Scientist: The target is an abasic site processing protein from Bacteroidota.

Target sequence: MCGRYSFVVSIEKIKQEFPDLEAIENIRVSYNIAPTQHSYVITNDKPDKLQYLIWGLIPHWSNDGKNSGKLINARKESIEVKPSFRLPIRKRRCLVLADSFYEWKTVAGEKVPYRIFLKNNKIMAFAGLWDVWYDGNYAVKSFSIITTPANHDVDRIHDRMPVILPTKKAQKDWLKEQPLEDVLDILETPPEGILKMYRVSQKVNSPKNNSHDLHQELPEQPSLF

Starting binder: MLTEFQKRRKAQFEIESREFIRDLIKFRKKSGNKKIMKEALEDYIGMSKSFLIVLGFDPDDFF

Computed backbone of the complex, before any changes:
Amino acid sequence: MCGRYSFVVSIEKIKQEFPDLEAIENIRVSYNIAPTQHSYVITNDKPDKLQYLIWGLIPHWSNDGKNSGKLINARKESIEVKPSFRLPIRKRRCLVLADSFYEWKTVAGEKVPYRIFLKNNKIMAFAGLWDVWYDGNYAVKSFSIITTPANHDVDRIHDRMPVILPTKKAQKDWLKEQPLEDVLDILETPPEGILKMYRVSQKVNSPKNNSHDLHQELPEQPSLF
Amino acid sequence: MLTEFQKRRKAQFEIESREFIRDLIKFRKKSGNKKIMKEALEDYIGMSKSFLIVLGFDPDDFF
């Protein structure tokens, strides 16, 4: 399960990498985005706006909105038919922006967290889905991150990874209205060789921790002497 | 007795349910994956064998 990531990105970097976005006056940085928190997406219906949506898709048909925080991932393999995702994959796609994500490697029964990010330090764009649920007259917009079996780079840490759209063409095509078959073809396992990763503090385990030292690299093997 | 509002919601649910079942059939033909099809059916709130019959489908094709 891909259940933690970060958005530590300056306004300048967003403007450089996403120049078609409308003016952005402020950005909320987070080193530790967890389920039920908000973060930044670009939706297919408003591709020139940076929006702040809830992580944990709430289906439009939900009776009470209580599915929030449970639908943080949509598995590529079943996305086409799962009731929560079948309409979003067809009609409500988004880019989920991140500078890195975290995964935990099991080593001798212990979960060891790693920070995973692009080698070129560019903004990561995950393939995502969004939906709108109405709480009376108020719209609640939420998203889910699409996952796929891990590529060789990530498989050393965890067996799943987010679908990362590595090029501007893939990102634009993901948001473009087109037949479902063409949309699903975009959801390929990300190419190998584009990611870096390093071990980070166990402090990331608690979603209450949001300090900059969560991104500090820790050594894999301490000095014996 | 159903109100006019409840009758509209029931009719809309039947339309959406037929679309869902058609998507499942297409998925099964494309992938052959009966496990994912069964899981999607179980996740669909309000779906049942009797409702499949009302919608004009054979439950044995799905369960």

All structures and outcomes here are computed predictions, with no experimental confirmation.

Binder residues S50 and F51, in helix 2, make no steady target contact. What do S50R and F51Y do together?

Colleague: They are predicted to be highly advantageous, and this mutant becomes the parent sequence. Both pack against target W61, and R50 makes a backbone hydrogen bond with target N63. Binder R9 also engages both target residues. Gripping this loop probably explains the gain, though neither change is isolated.

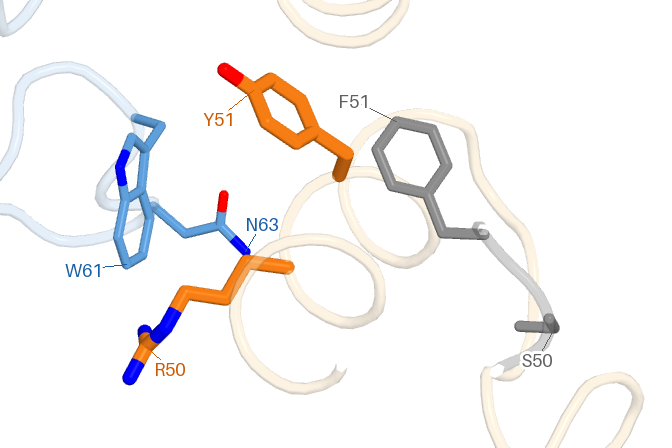
S50R and F51Y near target W61 and N63, with the old binder overlaid on the new pose, old side chains gray, new ones orange and target residues blue. The close-ups each come from a single predicted structure, whose polar contacts are dashed; a bond that most other predictions lack is treated as absent in the text.

Scientist: Binder E19 forms a salt bridge with target R86. What about E19Q?

Colleague: It is expected to hurt. Glutamine makes a backbone hydrogen bond with R86, probably a poor substitute for charge pairing.

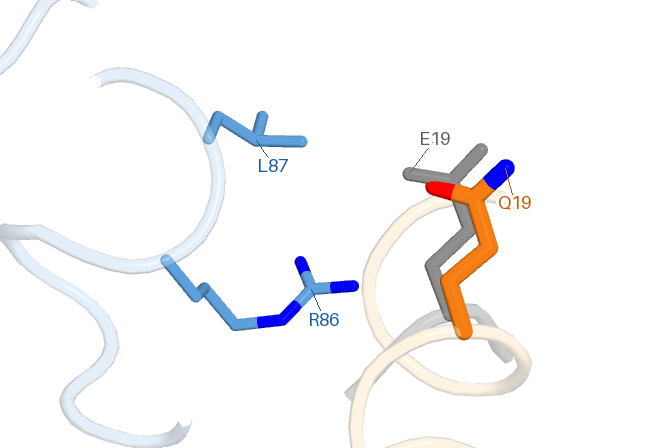
E19Q near target R86 and L87.

Scientist: And F27L with M47Y? Binder F27 rests on target E80 and V81, and M47 on target W61.

Colleague: The mutant is predicted to bind far worse and cannot be placed reliably. Losing the ring at 27 or crowding position 47 could be responsible.

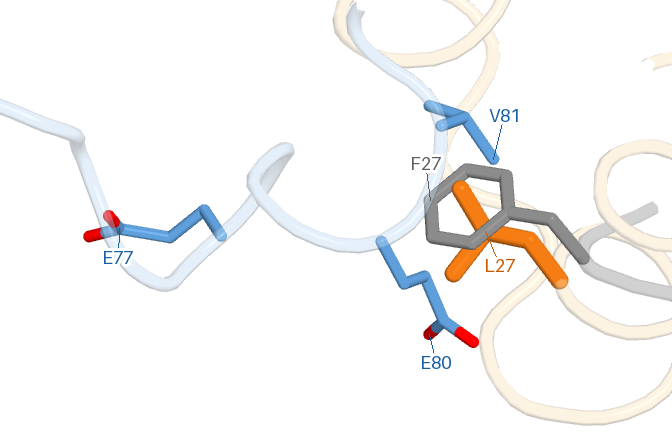
F27L near target E77, E80 and V81.

Scientist: Binder A40 sits against target V81. How does A40G fare?

Colleague: It is predicted to be very damaging, leaving no dependable binding arrangement. Glycine removes the contacting methyl group and may loosen helix 2.

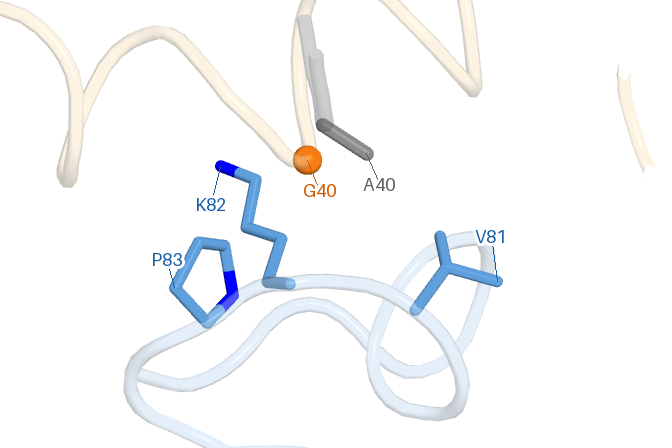
A40G near target V81, K82 and P83.

Scientist: Binder I53 only grazes target N63. What about I53S?

Colleague: That is expected to hurt. Serine makes no steady contact, and binder R9 and R50 lose their hold on N63, although V54 reaches it. Isoleucine may support its neighbours' contacts.

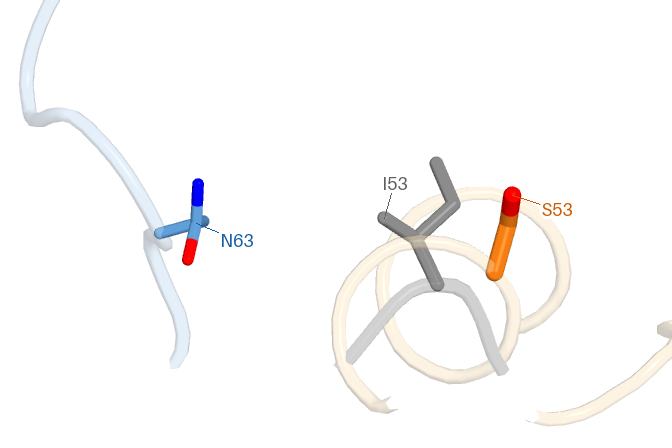
I53S near target N63.

Scientist: Binder E39 pairs with the positive charge of target K82. What does E39W do?

Colleague: It is predicted to be severely damaging, and the binder's placement becomes uncertain. Trading a salt bridge for a bulky neutral ring is the likely cause.

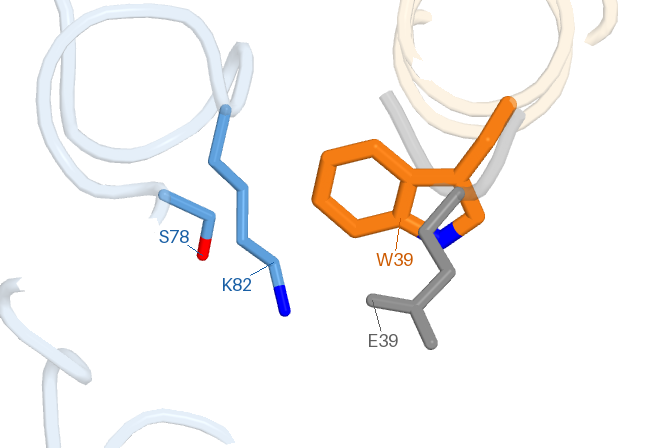
E39W near target S78 and K82.

Scientist: And L24F, where the binder's leucine touches target V81?

Colleague: This mutant is predicted to bind better and becomes the parent sequence. Phenylalanine still meets V81, perhaps filling the space more fully, and binder M47 and V54 gain contacts with target P83 and N63, respectively.

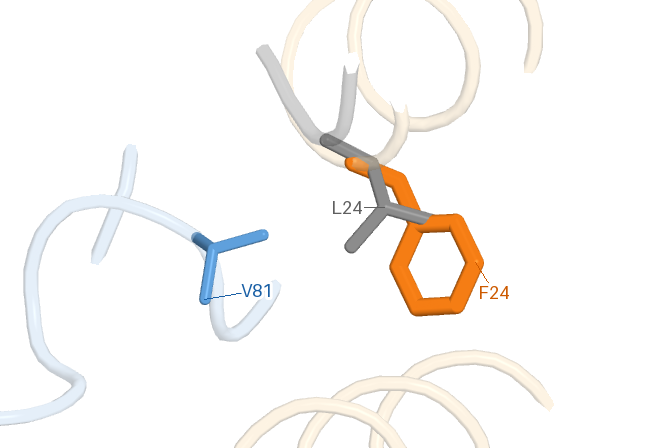
L24F near target V81.

Scientist: What about I36L, D43E and Y51H? Binder I36 touches target E77 and S78, D43 touches target P83, and Y51 lies against target W61.

Colleague: Together they are expected to hurt greatly. Those contacts persist, and E43 and H51 add hydrogen bonds to target S84 and the W61 backbone, while binder R50 leaves target N63. The contacts do not explain so large a loss.

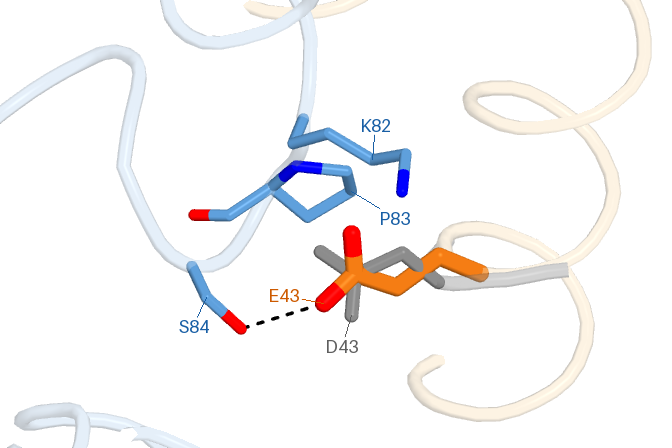
D43E near target K82, P83 and S84.

Scientist: Binder I53 now rests against target N63. How does I53F fare?

Colleague: It is predicted to be very damaging. The ring only brushes N63, and binder M47 loses target P83. The larger side chain may shift helix 2.

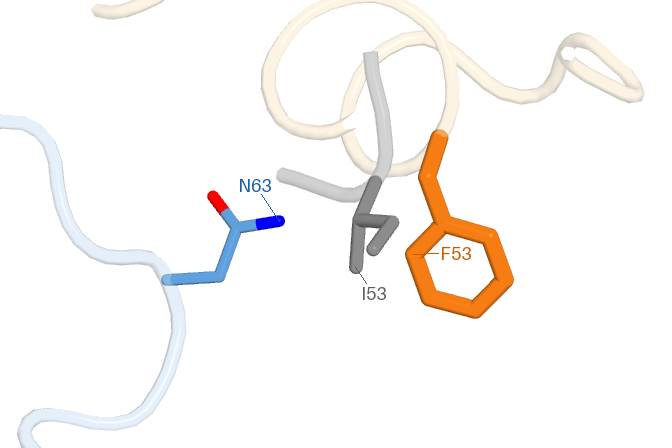
I53F near target N63.

Scientist: Binder N33 lies in the loop between the helices, without steady target contact. What about N33P?

Colleague: It is expected to help, and joins the parent sequence. The contacts stay the same and offer no explanation. Proline may stiffen the turn in a suitable shape.

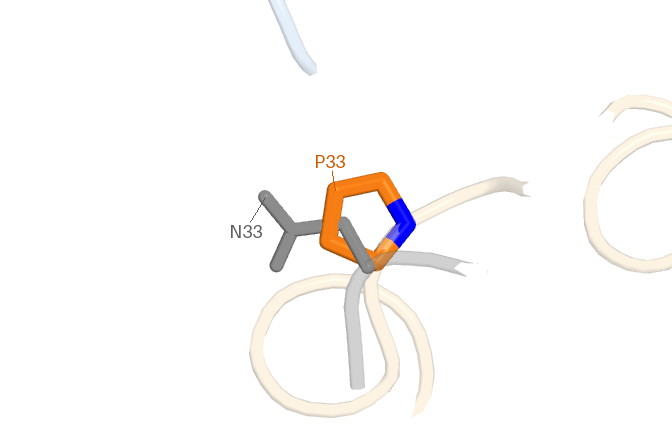
N33P, with no target residue close enough to draw.

Scientist: And Q12E with A40L? Binder Q12 skims target H60 and W61, while A40 touches target V81.

Colleague: The mutant is predicted to bind worse. E12 remains peripheral. L40 reaches target V81 and K82, but binder F24 loses V81 and I36 loses target E77. Leucine may wedge the surfaces apart, though Q12E could contribute.

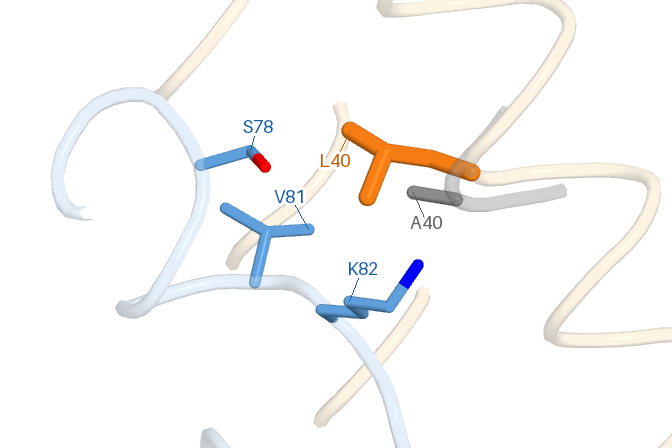
A40L near target S78, V81 and K82.

Scientist: What does I53V do at the binder's contact with target N63?

Colleague: It is expected to hurt. Valine hardly reaches N63, and although binder R9 and R50 regain hydrogen bonds there, packing is lost elsewhere. With serine and phenylalanine also disfavored, isoleucine's size and shape seem to matter.

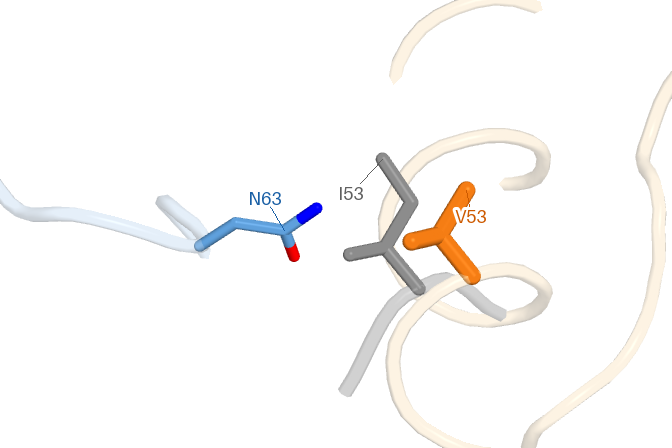
I53V near target N63.

Scientist: What about E16D, K26A and R50S? Binder E16 hydrogen-bonds to target H60 and pairs with target R86. K26 has no steady contact, and R50 touches target W61 and N63.

Colleague: The combination is predicted to be advantageous and becomes the parent sequence. D16 keeps H60 but gives up R86. S50 lies along target W61, S62 and N63, hydrogen-bonding to N63, and binder D43 bonds to the target S84 backbone. Shorter side chains may allow a closer fit that outweighs several lost salt bridges, but no single change can take the credit.

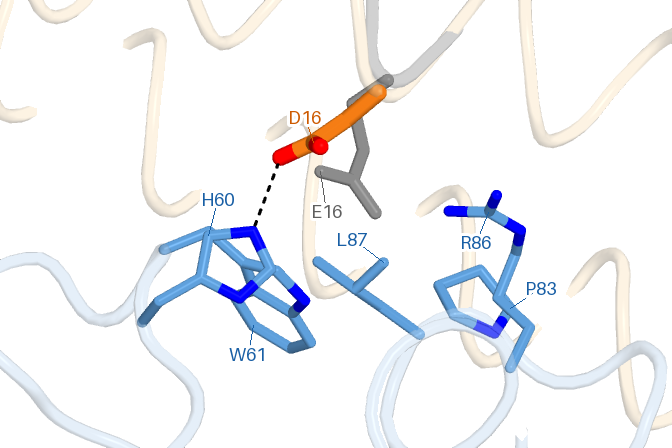
E16D near target H60, W61, P83, R86 and L87.

Scientist: And F27N, where the binder's ring covers target E80 and V81?

Colleague: It is predicted to be highly damaging, with no reliable placement. The mutant containing F27L behaves similarly, suggesting that this patch needs a large aromatic face.

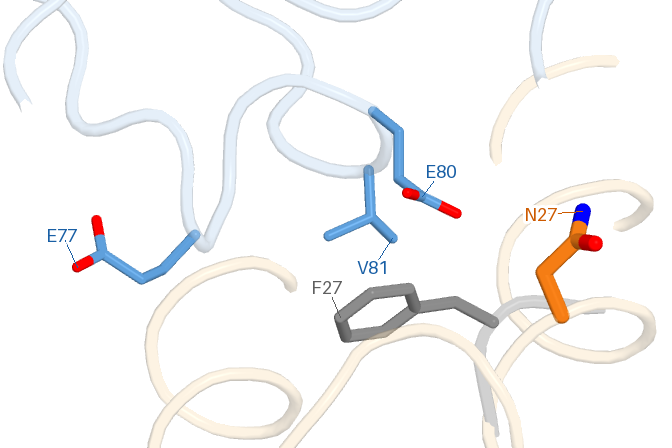
F27N overlaid on the earlier design's pose, near target E77, E80 and V81.

Scientist: What of R9A, S50M and Y51F? Binder R9 bonds to the backbone of target W61 and S62, S50 bonds to target N63, and Y51 touches W61.

Colleague: This mutant is predicted to bind far worse. A9 and F51 make no steady contact, and M50 only packs against N63. Salt bridges to target K82 return, but apparently cannot replace the hydrogen bonds and packing along the loop.

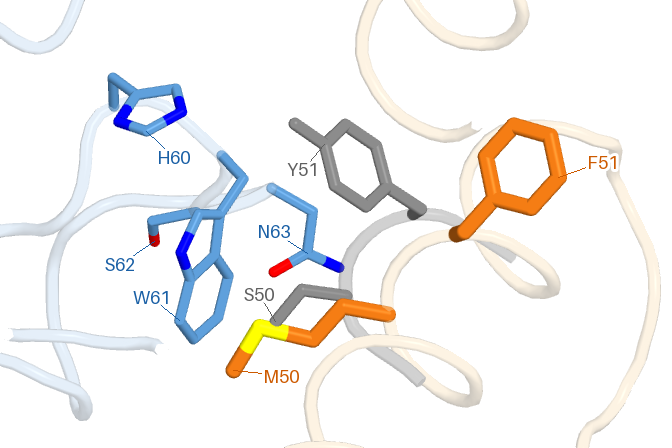
S50M and Y51F near target H60, W61, S62 and N63.

Scientist: How about F5I, F24Y and I53Q? Binder F5 lies on target D135 and G136, F24 on target V81, and I53 on target N63.

Colleague: They are expected to hurt. Y24 and Q53 keep those partners, but I5 loses contact. The missing ring may matter, as may replacing I53, which is unfavorable in the other mutants too.

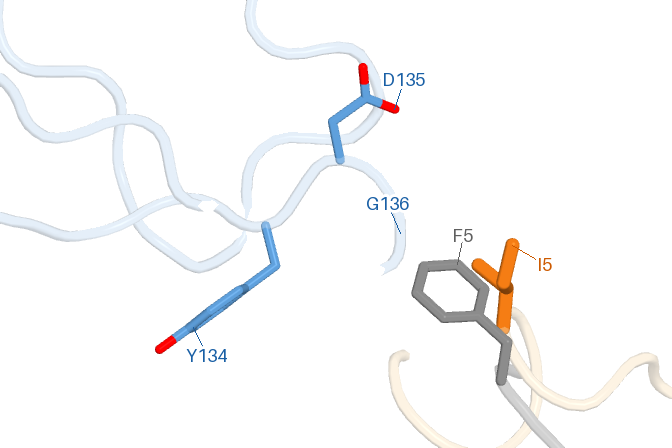
F5I near target Y134, D135 and G136.

Scientist: And F5V with Y51W, where binder F5 meets target D135 and G136, and Y51 meets target W61?

Colleague: The pair is predicted to be very damaging. V5 loses contact, while W51 still touches W61. Valine probably lacks the reach, and tryptophan's bulk may add a cost.

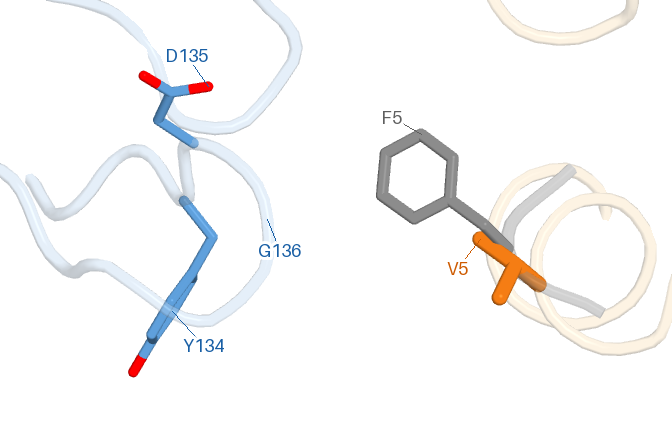
F5V near target Y134, D135 and G136.

Scientist: Which design comes out best overall?

Colleague: The parent sequence carrying E16D, L24F, K26A, N33P and F51Y, with position 50 back to serine. It is predicted to bind far better than the start, with a confidently modelled interface.

Final binder: MLTEFQKRRKAQFEIDSREFIRDFIAFRKKSGPKKIMKEALEDYIGMSKSYLIVLGFDPDDFF

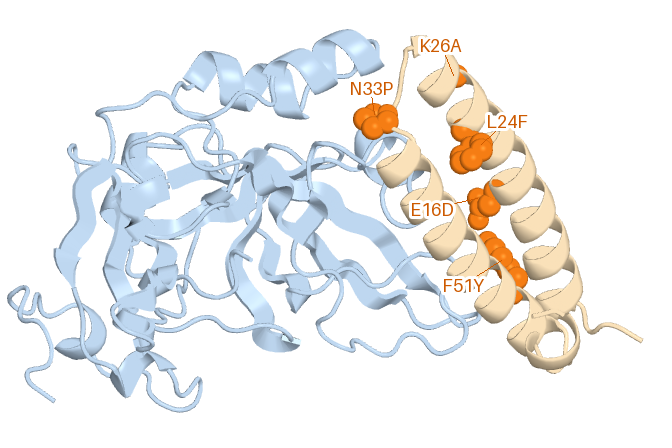
The final complex, with the target pale blue, the binder pale orange and side chains that differ from the start as orange spheres.

Scientist: What does this target want from a binder?

Colleague: The predictions favor hydrophobic cover over target V81 and P83, supplied by binder F20, F24, F27, Y44 and M47. Alanine suits position 40, apparently offering contact without crowding.

Along the target loop from H60 to N63, they favor hydrogen bonds from binder R9, D16 and S50, with tyrosine at 51 against target W61 and isoleucine at 53 beside target N63. Acidic binder residues at 19 and 23 complement target R86, with D23 also reaching target R90. Phenylalanine at binder position 5 covers target D135 and G136, and proline is favored in the binder's connecting loop.

The predictions argue against shrinking binder F27, neutralizing E19, putting glycine at 40 or tryptophan at 39, and replacing I53. They also caution against altering F5, R9 or Y51 or enlarging A40, though that evidence comes only from combined changes.